# Antibody variants against UPF0237 protein ENN33_10635

A loop glutamate, hydrogen-bonded by a serine of the starting antibody, marks this site on UPF0237 protein ENN33_10635 from Ignavibacteria. All structures and binding effects described here are computed, and none has been measured.

Target (possibly one domain of the protein): MEKFPADDSTPASNELAEGRVIITSFGLNEPGIVAAITKSLSEAKCDIQDISQKLMEEFFTMIMIVDITNSPKDFKELQQELKEVAEKLNIKIYLQHEDVFRMMHRL

Starting antibody Fv: VH: EVKLDETGGGLVQPGRPMKLSCVASGFDFSRVSMNWVRQSPEKGLEWVAQILNRVYKYETYYSDSVKGRFTISRDDSKSSVYLQMNNLRAEDMGIYYCTSGRNPLQYWGQGTLVTVSA VL: DVVMTQTPLSLPVSLGDQASISCRSSQSHVDSNKYTPLHWYLQKPGQSPKLLIYKDPKRASGVPDRFSGSGSGTDFTLKISRVEAEDLGVYFCSQRLNNKTTFGGGTKLEIK

Co-folded model of the target and the binder:
């Protein structure tokens, strides 16, 4: 099978990424957004290590640091579950491995 | 293709030191935690030490049987992990594997034999 | 430390048989709000261990579907629906808690 050079990294690079992720969510604020996100994480046995939330008028933003190392779910499964939560709530939720997040945001 | 290549094993007298090395390729070494696991006929597989990646500030963990005697270290610029073993004992004898991953231990090298004999 | 106990120590089979291997943890994997996933490794003769099942019951890449993991709490089982010659070797279960990894003692799958 032929792989594209840049997009289709080796399985080792993706599968070996560490178990801490950054979850960024934002959109129009509605009751129950935080509860829905944290419920999904709790059911996946994720360890929420930090939460920073800001409400500005009708807007909601939140950044979470979450360790998924001991979760029964892997990164892709959790990403799909939170995508479904985001669609239901009509908000944006992005998951990134912490080291990728730091590199993309020049931290 | 992931490769983990251990070197440095051999015969050593009790009480003496030995240093193992492992060179990794086929993945972004700086993103991955590394381990040493040993295997003997009497004890089977026994995790020895783990060193986390740069994001976790290279934190280290040791099994109680080696704490204080063994030191795990890494050099990301050389894609290498090391195990400094001091004051070796007969119970330290076995095949030492370099492994990658925090949990599970996803990739394993072929091992290097450590024999402790008077 | 968490002790992982495997049974049987040796499991003789004929090719095509179903095989079942047990792993028992001295600490519940779901109690005390501390979940820790279970992993299985296979060490074929003359080779190093390779990841077989991770975060039970997920199969690692390239592992055939005749391998299935199950269990929760303290009791876990690995089943092989139809044993093939390439499945022979020693199976180990494993977990990590409190920054320490422990392995089961191994179960050798061998021909009768």
């Amino acid at each position: 099978m032929e792989k594209f050079p840049a997009d289709d990294s080796t399985p080792a690079s993706n599968e070996l990424a560490e178990g801490r992720v950054i979850i960024t969510s934002f959109g129009l604020n509605e009751p129950g957004i935080v509860a829905a996100i944290t419920k999904s994480l709790s059911e996946a046995k994720c360890d929420i290590q930090d939460i920073s939330q800001k409400l500005m008028e009708e807007f909601f933003t939140m950044i979470m640091i979450v360790d998924i190392t001991n979760s029964p779910k892997d990164f892709k499964e959790l990403q799909q579950e939170l995508k479904e939560v985001a669609e239901k709530l009509n908000i944006k939720i992005y998951l990134q491995h912490e080291d990728v997040f730091r590199m993309m945001h020049r931290l | 293709e992931v490769k983990l290549d251990e070197t440095g094993g051999g015969l050593v007298q009790p009480g003496r030191p030995m240093k193992l090395s492992c060179v990794a390729s086929g993945f972004d070494f700086s993103r991955v935690s590394m381990n040493w696991v040993r295997q003997s006929p009497e004890k089977g597989l026994e995790w020895v030490a783990q060193i986390l990646n740069r994001v976790y500030k290279y934190e280290t963990y040791y099994s109680d049987s080696v704490k204080g005697r063994f030191t795990i270290s890494r050099d990301d610029s050389k894609s290498s992990v090391y195990l400094q073993m001091n004051n070796l004992r007969a119970e330290d004898m076995g095949i030492y594997y370099c492994t990658s991953g925090r949990n599970p231990l996803q990739y394993w090298g072929q091992g290097t034999l450590v024999t402790v004999s008077a | 430390d968490v002790v992982m106990t495997q049974t049987p120590l040796s499991l003789p089979v004929s090719l095509g048989d179903q095989a079942s291997i047990s792993c028992r943890s001295s600490q519940s994997h779901v109690d005390s709000n501390k979940y820790t996933p279970l992993h299985w490794y296979l060490q074929k003769p003359g080779q190093s261990p390779k990841l077989l099942i991770y975060k039970d019951p997920k199969r690692a890449s390239g592992v055939p579907d005749r391998f299935s993991g199950s269990g929760s709490g303290t009791d876990f089982t690995l089943k092989i629906s139809r044993v093939e010659a390439e499945d022979l070797g020693v199976y180990f279960c494993s977990q990590r808690l409190n920054n320490k990894t422990t392995f089961g003692g191994g179960t050798k799958l061998e021909i009768k």

H: and L: mark the antibody's heavy and light chains, each numbered sequentially. Residues without a prefix belong to the target.

## 1. L:p.Pro37Asn

With L:p.Pro37Asn in CDR-L1, the variant ranks lower than the starting design. The proline rests against Asn70 in a target loop, whereas the asparagine variant has no reliable pose. A flexible, polar residue may be a poor substitute for the nonpolar ring.

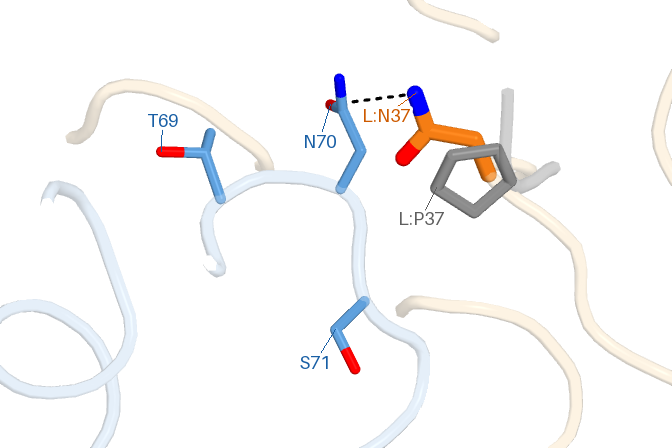
L:p.Pro37Asn beside Thr69, Asn70 and Ser71, with the old side chain gray, the new one orange and target residues blue. Each close-up shows one of several predicted models, with close polar atoms joined by dashes; the text goes by what most predictions agree on, which may be fewer bonds.

## 2. H:p.Asn103Asp

The CDR-H3 mutation H:p.Asn103Asp is predicted to weaken binding. H:Asn103 hydrogen-bonds to Asn70, and with aspartate the complex cannot be placed confidently. Aspartate keeps the shape but adds a charge and cannot donate a side-chain hydrogen bond, either of which may matter.

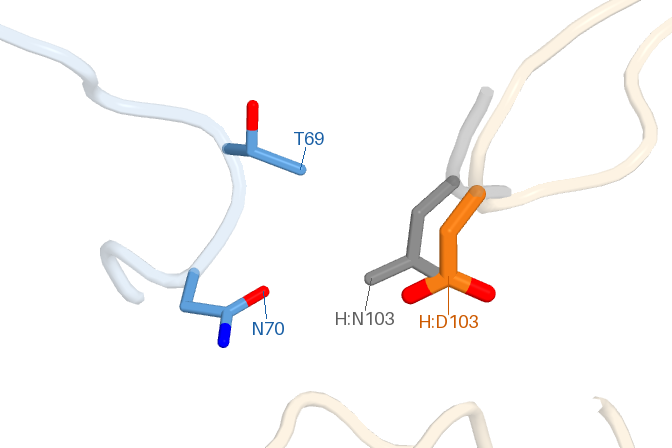
H:p.Asn103Asp with Thr69 and Asn70.

## 3. L:p.Tyr35Leu and L:p.Tyr54Asn

Combining L:p.Tyr35Leu in CDR-L1 with L:p.Tyr54Asn in the framework puts the variant behind in the prediction. L:Tyr35 lies against Lys45, Ser71 and Pro72, while L:Tyr54 only grazes Asp74. Without these rings the pose is uncertain, and this variant cannot separate their effects.

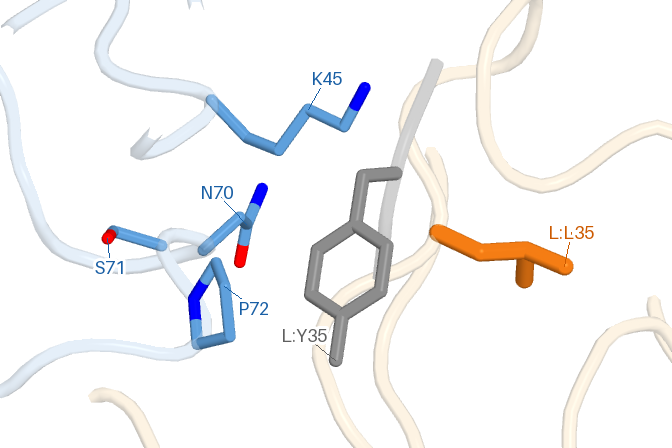
L:p.Tyr35Leu, overlaid on the earlier pose, with Lys45, Asn70, Ser71 and Pro72.

## 4. H:p.Gln106Asn

H:p.Gln106Asn in CDR-H3 leaves the ranking about level. The shorter amide still leans on Leu16 in a target helix, so glutamine's extra reach seems unnecessary. The starting design remains the best so far.

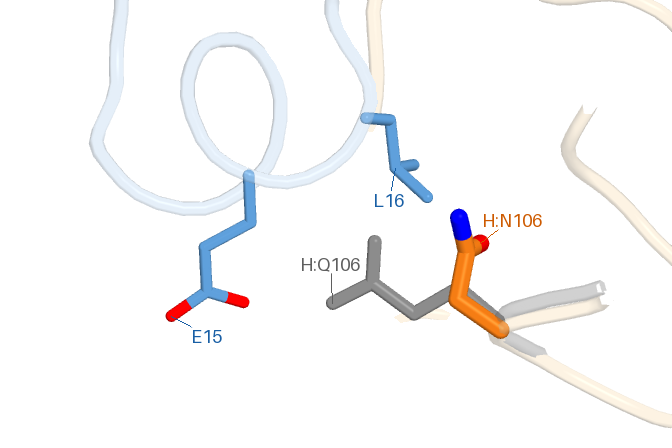
H:p.Gln106Asn with Glu15 and Leu16.

## 5. H:p.Ser100Thr and L:p.Pro37Leu

Together, H:p.Ser100Thr in CDR-H3 and L:p.Pro37Leu in CDR-L1 are predicted to stabilize the complex, and both carry forward. The leucine extends proline's Asn70 contact to Ser71 and Pro72. The threonine brushes Leu16, where serine has no lasting contact. Added nonpolar surface may help, but neither mutation can be credited alone.

Elsewhere, H:Asp28 gains a hydrogen bond to Ser13, and H:Arg31 reaches Asn14 and Ala17. The contacts of H:Tyr56 with Arg20, H:Arg102 with Asp67 and L:Lys55 with Lys73 are lost.

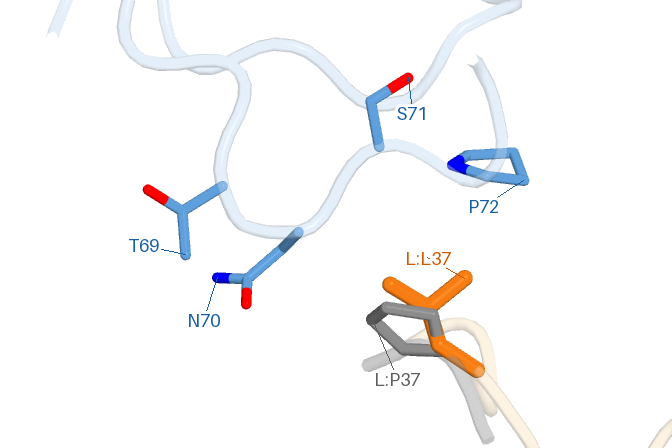
L:p.Pro37Leu with Thr69, Asn70, Ser71 and Pro72.

## 6. H:p.Leu105Pro

Predicted binding is essentially unchanged by H:p.Leu105Pro in CDR-H3, and the mutation is not kept. Neither residue touches the target consistently, which may explain the tolerance. H:Tyr56 loses a hydrogen bond to the Gly19 backbone at no evident cost.

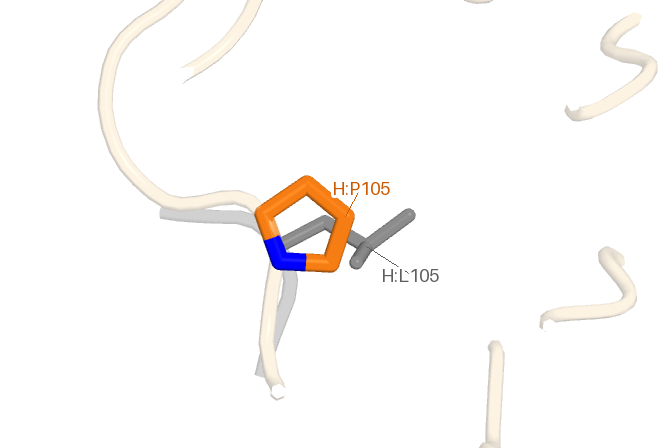
H:p.Leu105Pro, with no target residue near enough to draw.

## 7. L:p.Tyr35Leu

On its own, L:p.Tyr35Leu ranks lower than the best design so far. The tyrosine covers Lys45 and Pro72, and leucine yields no dependable pose even with L:Tyr54 intact. A flat aromatic ring probably fits against proline and lysine's aliphatic stem better than a smaller, branched side chain does.

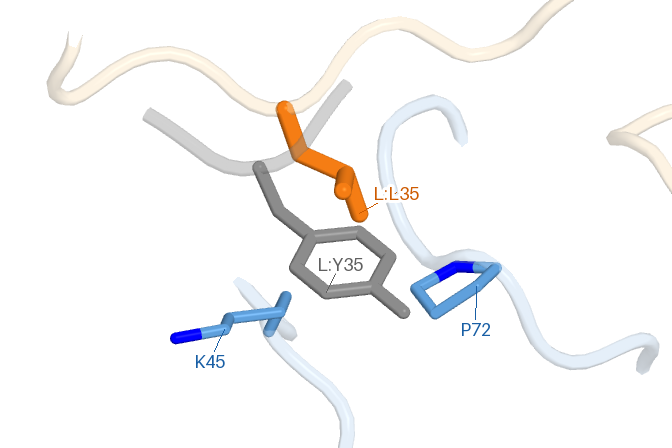
L:p.Tyr35Leu with Lys45 and Pro72.

## 8. H:p.Arg102His

The modelled interaction gets weaker with H:p.Arg102His in CDR-H3. Histidine retains the backbone hydrogen bond to Glu18 and the packing against Thr69, but not arginine's hydrogen bond to Thr69. The bond from H:Tyr56 to Gly19 also disappears. Whether these losses cause the drop is unclear.

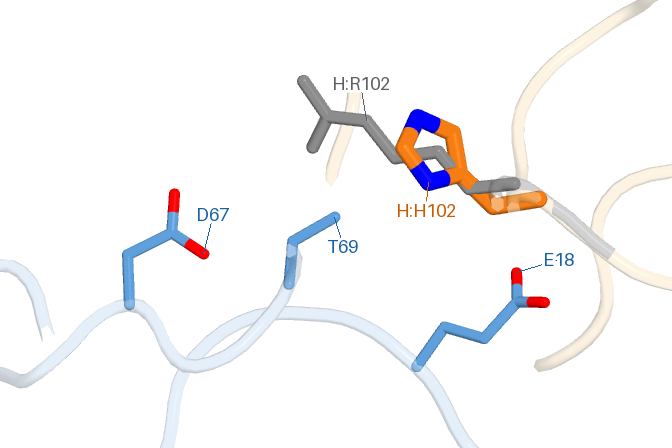
H:p.Arg102His with Glu18, Asp67 and Thr69.

## 9. H:p.Arg31Ser and L:p.Lys55Arg

The variant pairing H:p.Arg31Ser in CDR-H1 with L:p.Lys55Arg in CDR-L2 comes out far behind in the prediction. H:Arg31 forms a salt bridge with Asp99 and also contacts Asn14, Ala17 and Glu18. L:Lys55 hydrogen-bonds to the Ser71 backbone and rests on Pro72.

No trustworthy pose emerges after the change. Serine cannot form the salt bridge, and arginine may fit the lysine's site poorly, but their shares of the loss are unknown.

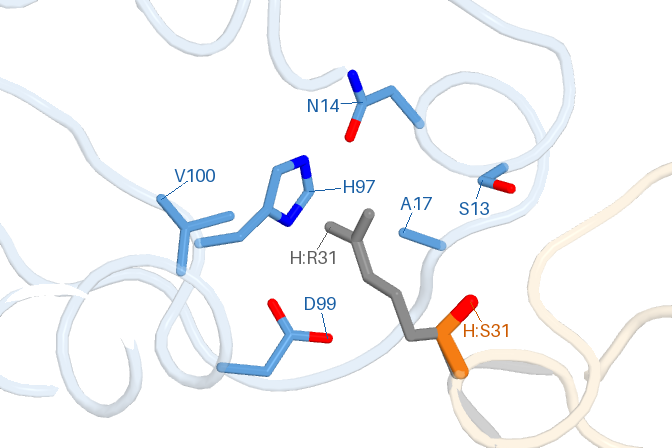
H:p.Arg31Ser, overlaid on the earlier pose, with Ser13, Asn14, Ala17, His97, Asp99 and Val100.

## 10. H:p.Arg102Tyr

H:p.Arg102Tyr ranks about even with the best design so far and is not adopted. Tyrosine keeps and loses the same contacts as histidine, so neither the Thr69 hydrogen bond nor the positive charge appears essential. The contacts do not explain why histidine fares worse, though side-chain size may play a part.

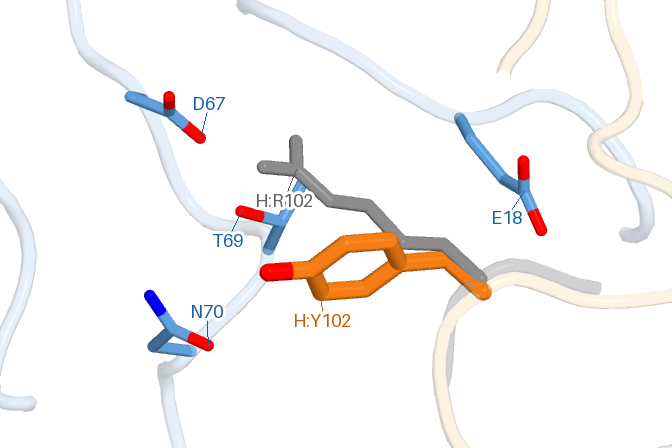
H:p.Arg102Tyr with Glu18, Asp67, Thr69 and Asn70.

## 11. H:p.Ser33Arg

In CDR-H1, H:p.Ser33Arg makes little difference to predicted binding, so serine stays. Arginine trades serine's hydrogen bonds to Glu18 for packing and a salt bridge. H:Arg31 gains a bond to Ser9 and H:Tyr56 one to the Arg20 backbone, but H:Tyr56 loses its bonds to Gly19, Asp67 and Thr69. These gains and losses may cancel.

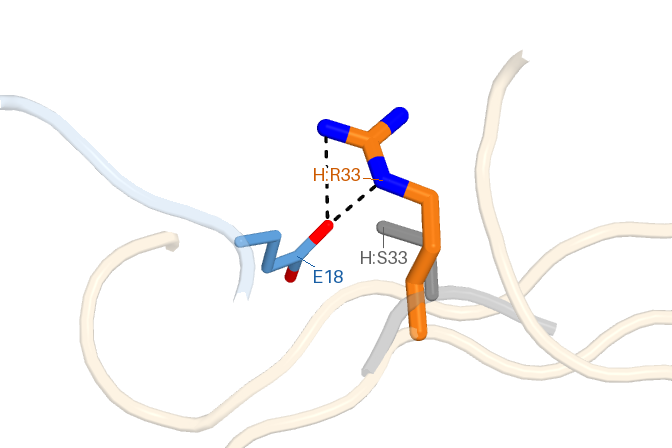
H:p.Ser33Arg with Glu18.

## 12. H:p.Asn53Ser

H:p.Asn53Ser in CDR-H2 is predicted to strengthen binding, making this variant the best design so far. Asparagine hydrogen-bonds to the Glu18 backbone, whereas serine simply sits against Glu18.

The smaller residue may make room for H:Tyr56, which now lies against Glu18 and Asp67 and bonds to the Arg20 backbone. The contacts of H:Asp28 with Ser13 and of H:Arg31 with Asn14 and Ala17 are lost, so they appear dispensable.

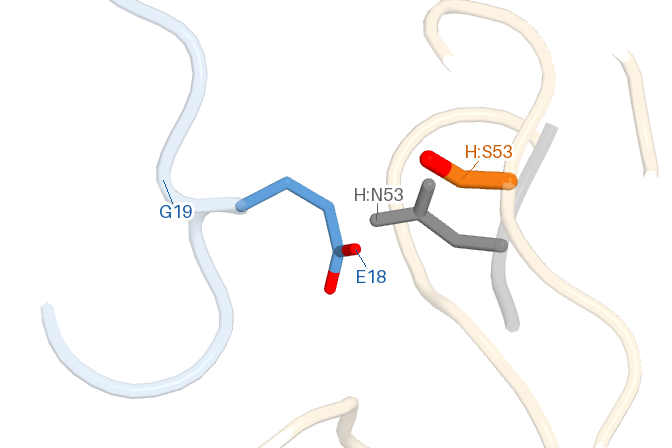
H:p.Asn53Ser with Glu18 and Gly19.

## 13. L:p.Arg96Tyr

With L:p.Arg96Tyr in CDR-L3, the modelled interaction gets much stronger, and the mutation is kept. Both residues only skim Thr69 and Asn70, so direct contacts do not explain the gain.

Elsewhere, L:Lys58 gains a salt bridge with Asp74 and L:Leu37 leaves Ser71. A salt bridge from H:Arg102 to Asp67, which comes and goes between designs, is lost. Tyrosine might support the neighboring antibody loops better, but that is conjecture.

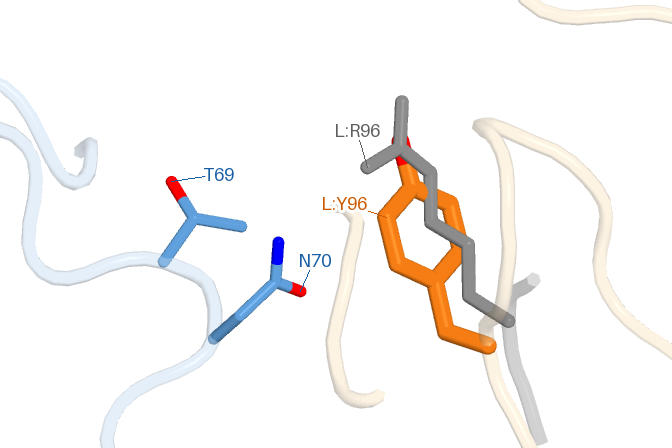
L:p.Arg96Tyr with Thr69 and Asn70.

## 14. H:p.Arg31Lys

H:p.Arg31Lys is predicted to destabilize the complex. Lysine still touches Asp99 and adds a backbone-to-backbone hydrogen bond with Glu18, but the Asp99 salt bridge is gone. Positive charge alone seems insufficient: arginine's longer reach and planar guanidinium probably suit this carboxylate better.

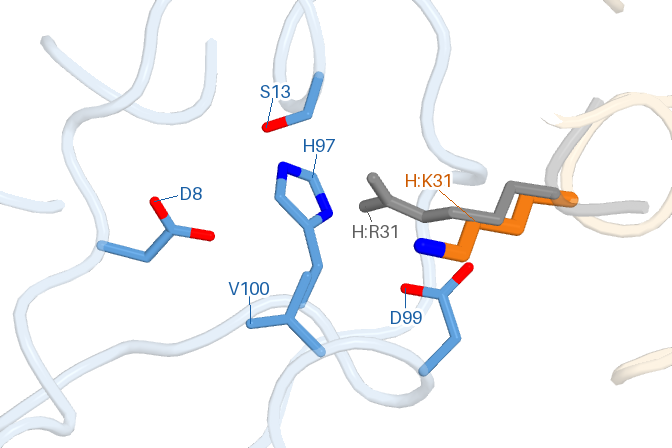
H:p.Arg31Lys with Asp8, Ser13, His97, Asp99 and Val100.

## 15. H:p.Gln106Tyr

The ranking holds roughly steady with H:p.Gln106Tyr, which is not kept. Tyrosine lies against Glu15 and Leu16 as glutamine does, and H:Ser53 gains a backbone hydrogen bond to Glu18. With asparagine also tolerated, this position seems undemanding about size.

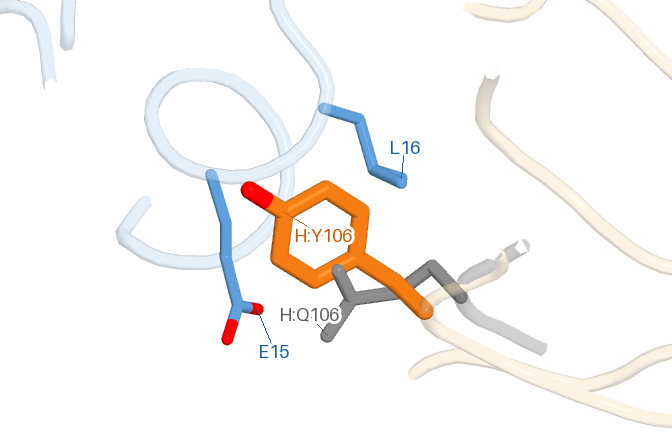
H:p.Gln106Tyr with Glu15 and Leu16.

## The final design

Variant 13 is the best overall, carrying H:p.Asn53Ser, H:p.Ser100Thr, L:p.Pro37Leu and L:p.Arg96Tyr. It ranks far higher than the start, and its interface is predicted with confidence.

Final sequences: VH: EVKLDETGGGLVQPGRPMKLSCVASGFDFSRVSMNWVRQSPEKGLEWVAQILSRVYKYETYYSDSVKGRFTISRDDSKSSVYLQMNNLRAEDMGIYYCTTGRNPLQYWGQGTLVTVSA VL: DVVMTQTPLSLPVSLGDQASISCRSSQSHVDSNKYTLLHWYLQKPGQSPKLLIYKDPKRASGVPDRFSGSGSGTDFTLKISRVEAEDLGVYFCSQYLNNKTTFGGGTKLEIK

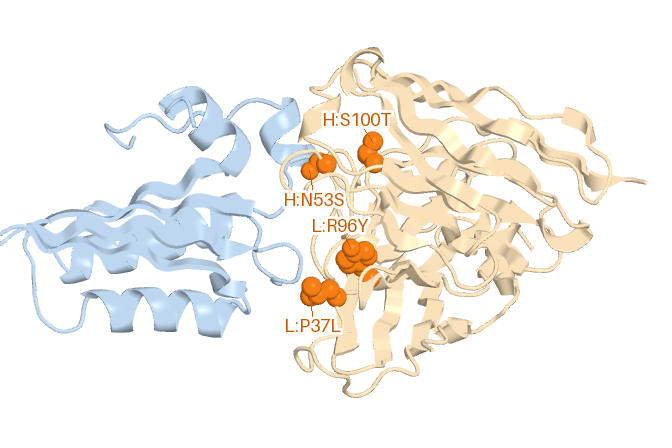
The final complex, with the target pale blue, the antibody pale orange and side chains that differ from the start as orange spheres.

## What this target wants from a binder

At Asp99, the predictions favor a salt bridge from H:Arg31. Around Glu18, they favor a small residue at H:53, while H:Ser33 supplies hydrogen bonds and H:Tyr56 spans Glu18, Arg20, Asp67 and Thr69. Leu16 is covered by H:Phe27, H:Val32 and H:Tyr107, though these positions are untested.

Along the loop from Thr69 to Asp74, the predictions favor an aromatic ring at L:35, a neutral amide at H:103 and tyrosine at nearby L:96. A nonpolar residue appears to suit L:37, although leucine is tested only alongside H:Thr100. In the final model, L:Lys55 bonds to this loop's backbone, and L:Lys58 pairs with Asp74 and Glu77.

Positions H:105 and H:106 tolerate the changes tried, as H:33 does arginine and H:102 tyrosine. The predictions argue against lysine at H:31, histidine at H:102, aspartate at H:103, leucine at L:35, asparagine at L:37, and the combination of H:Ser31 with L:Arg55.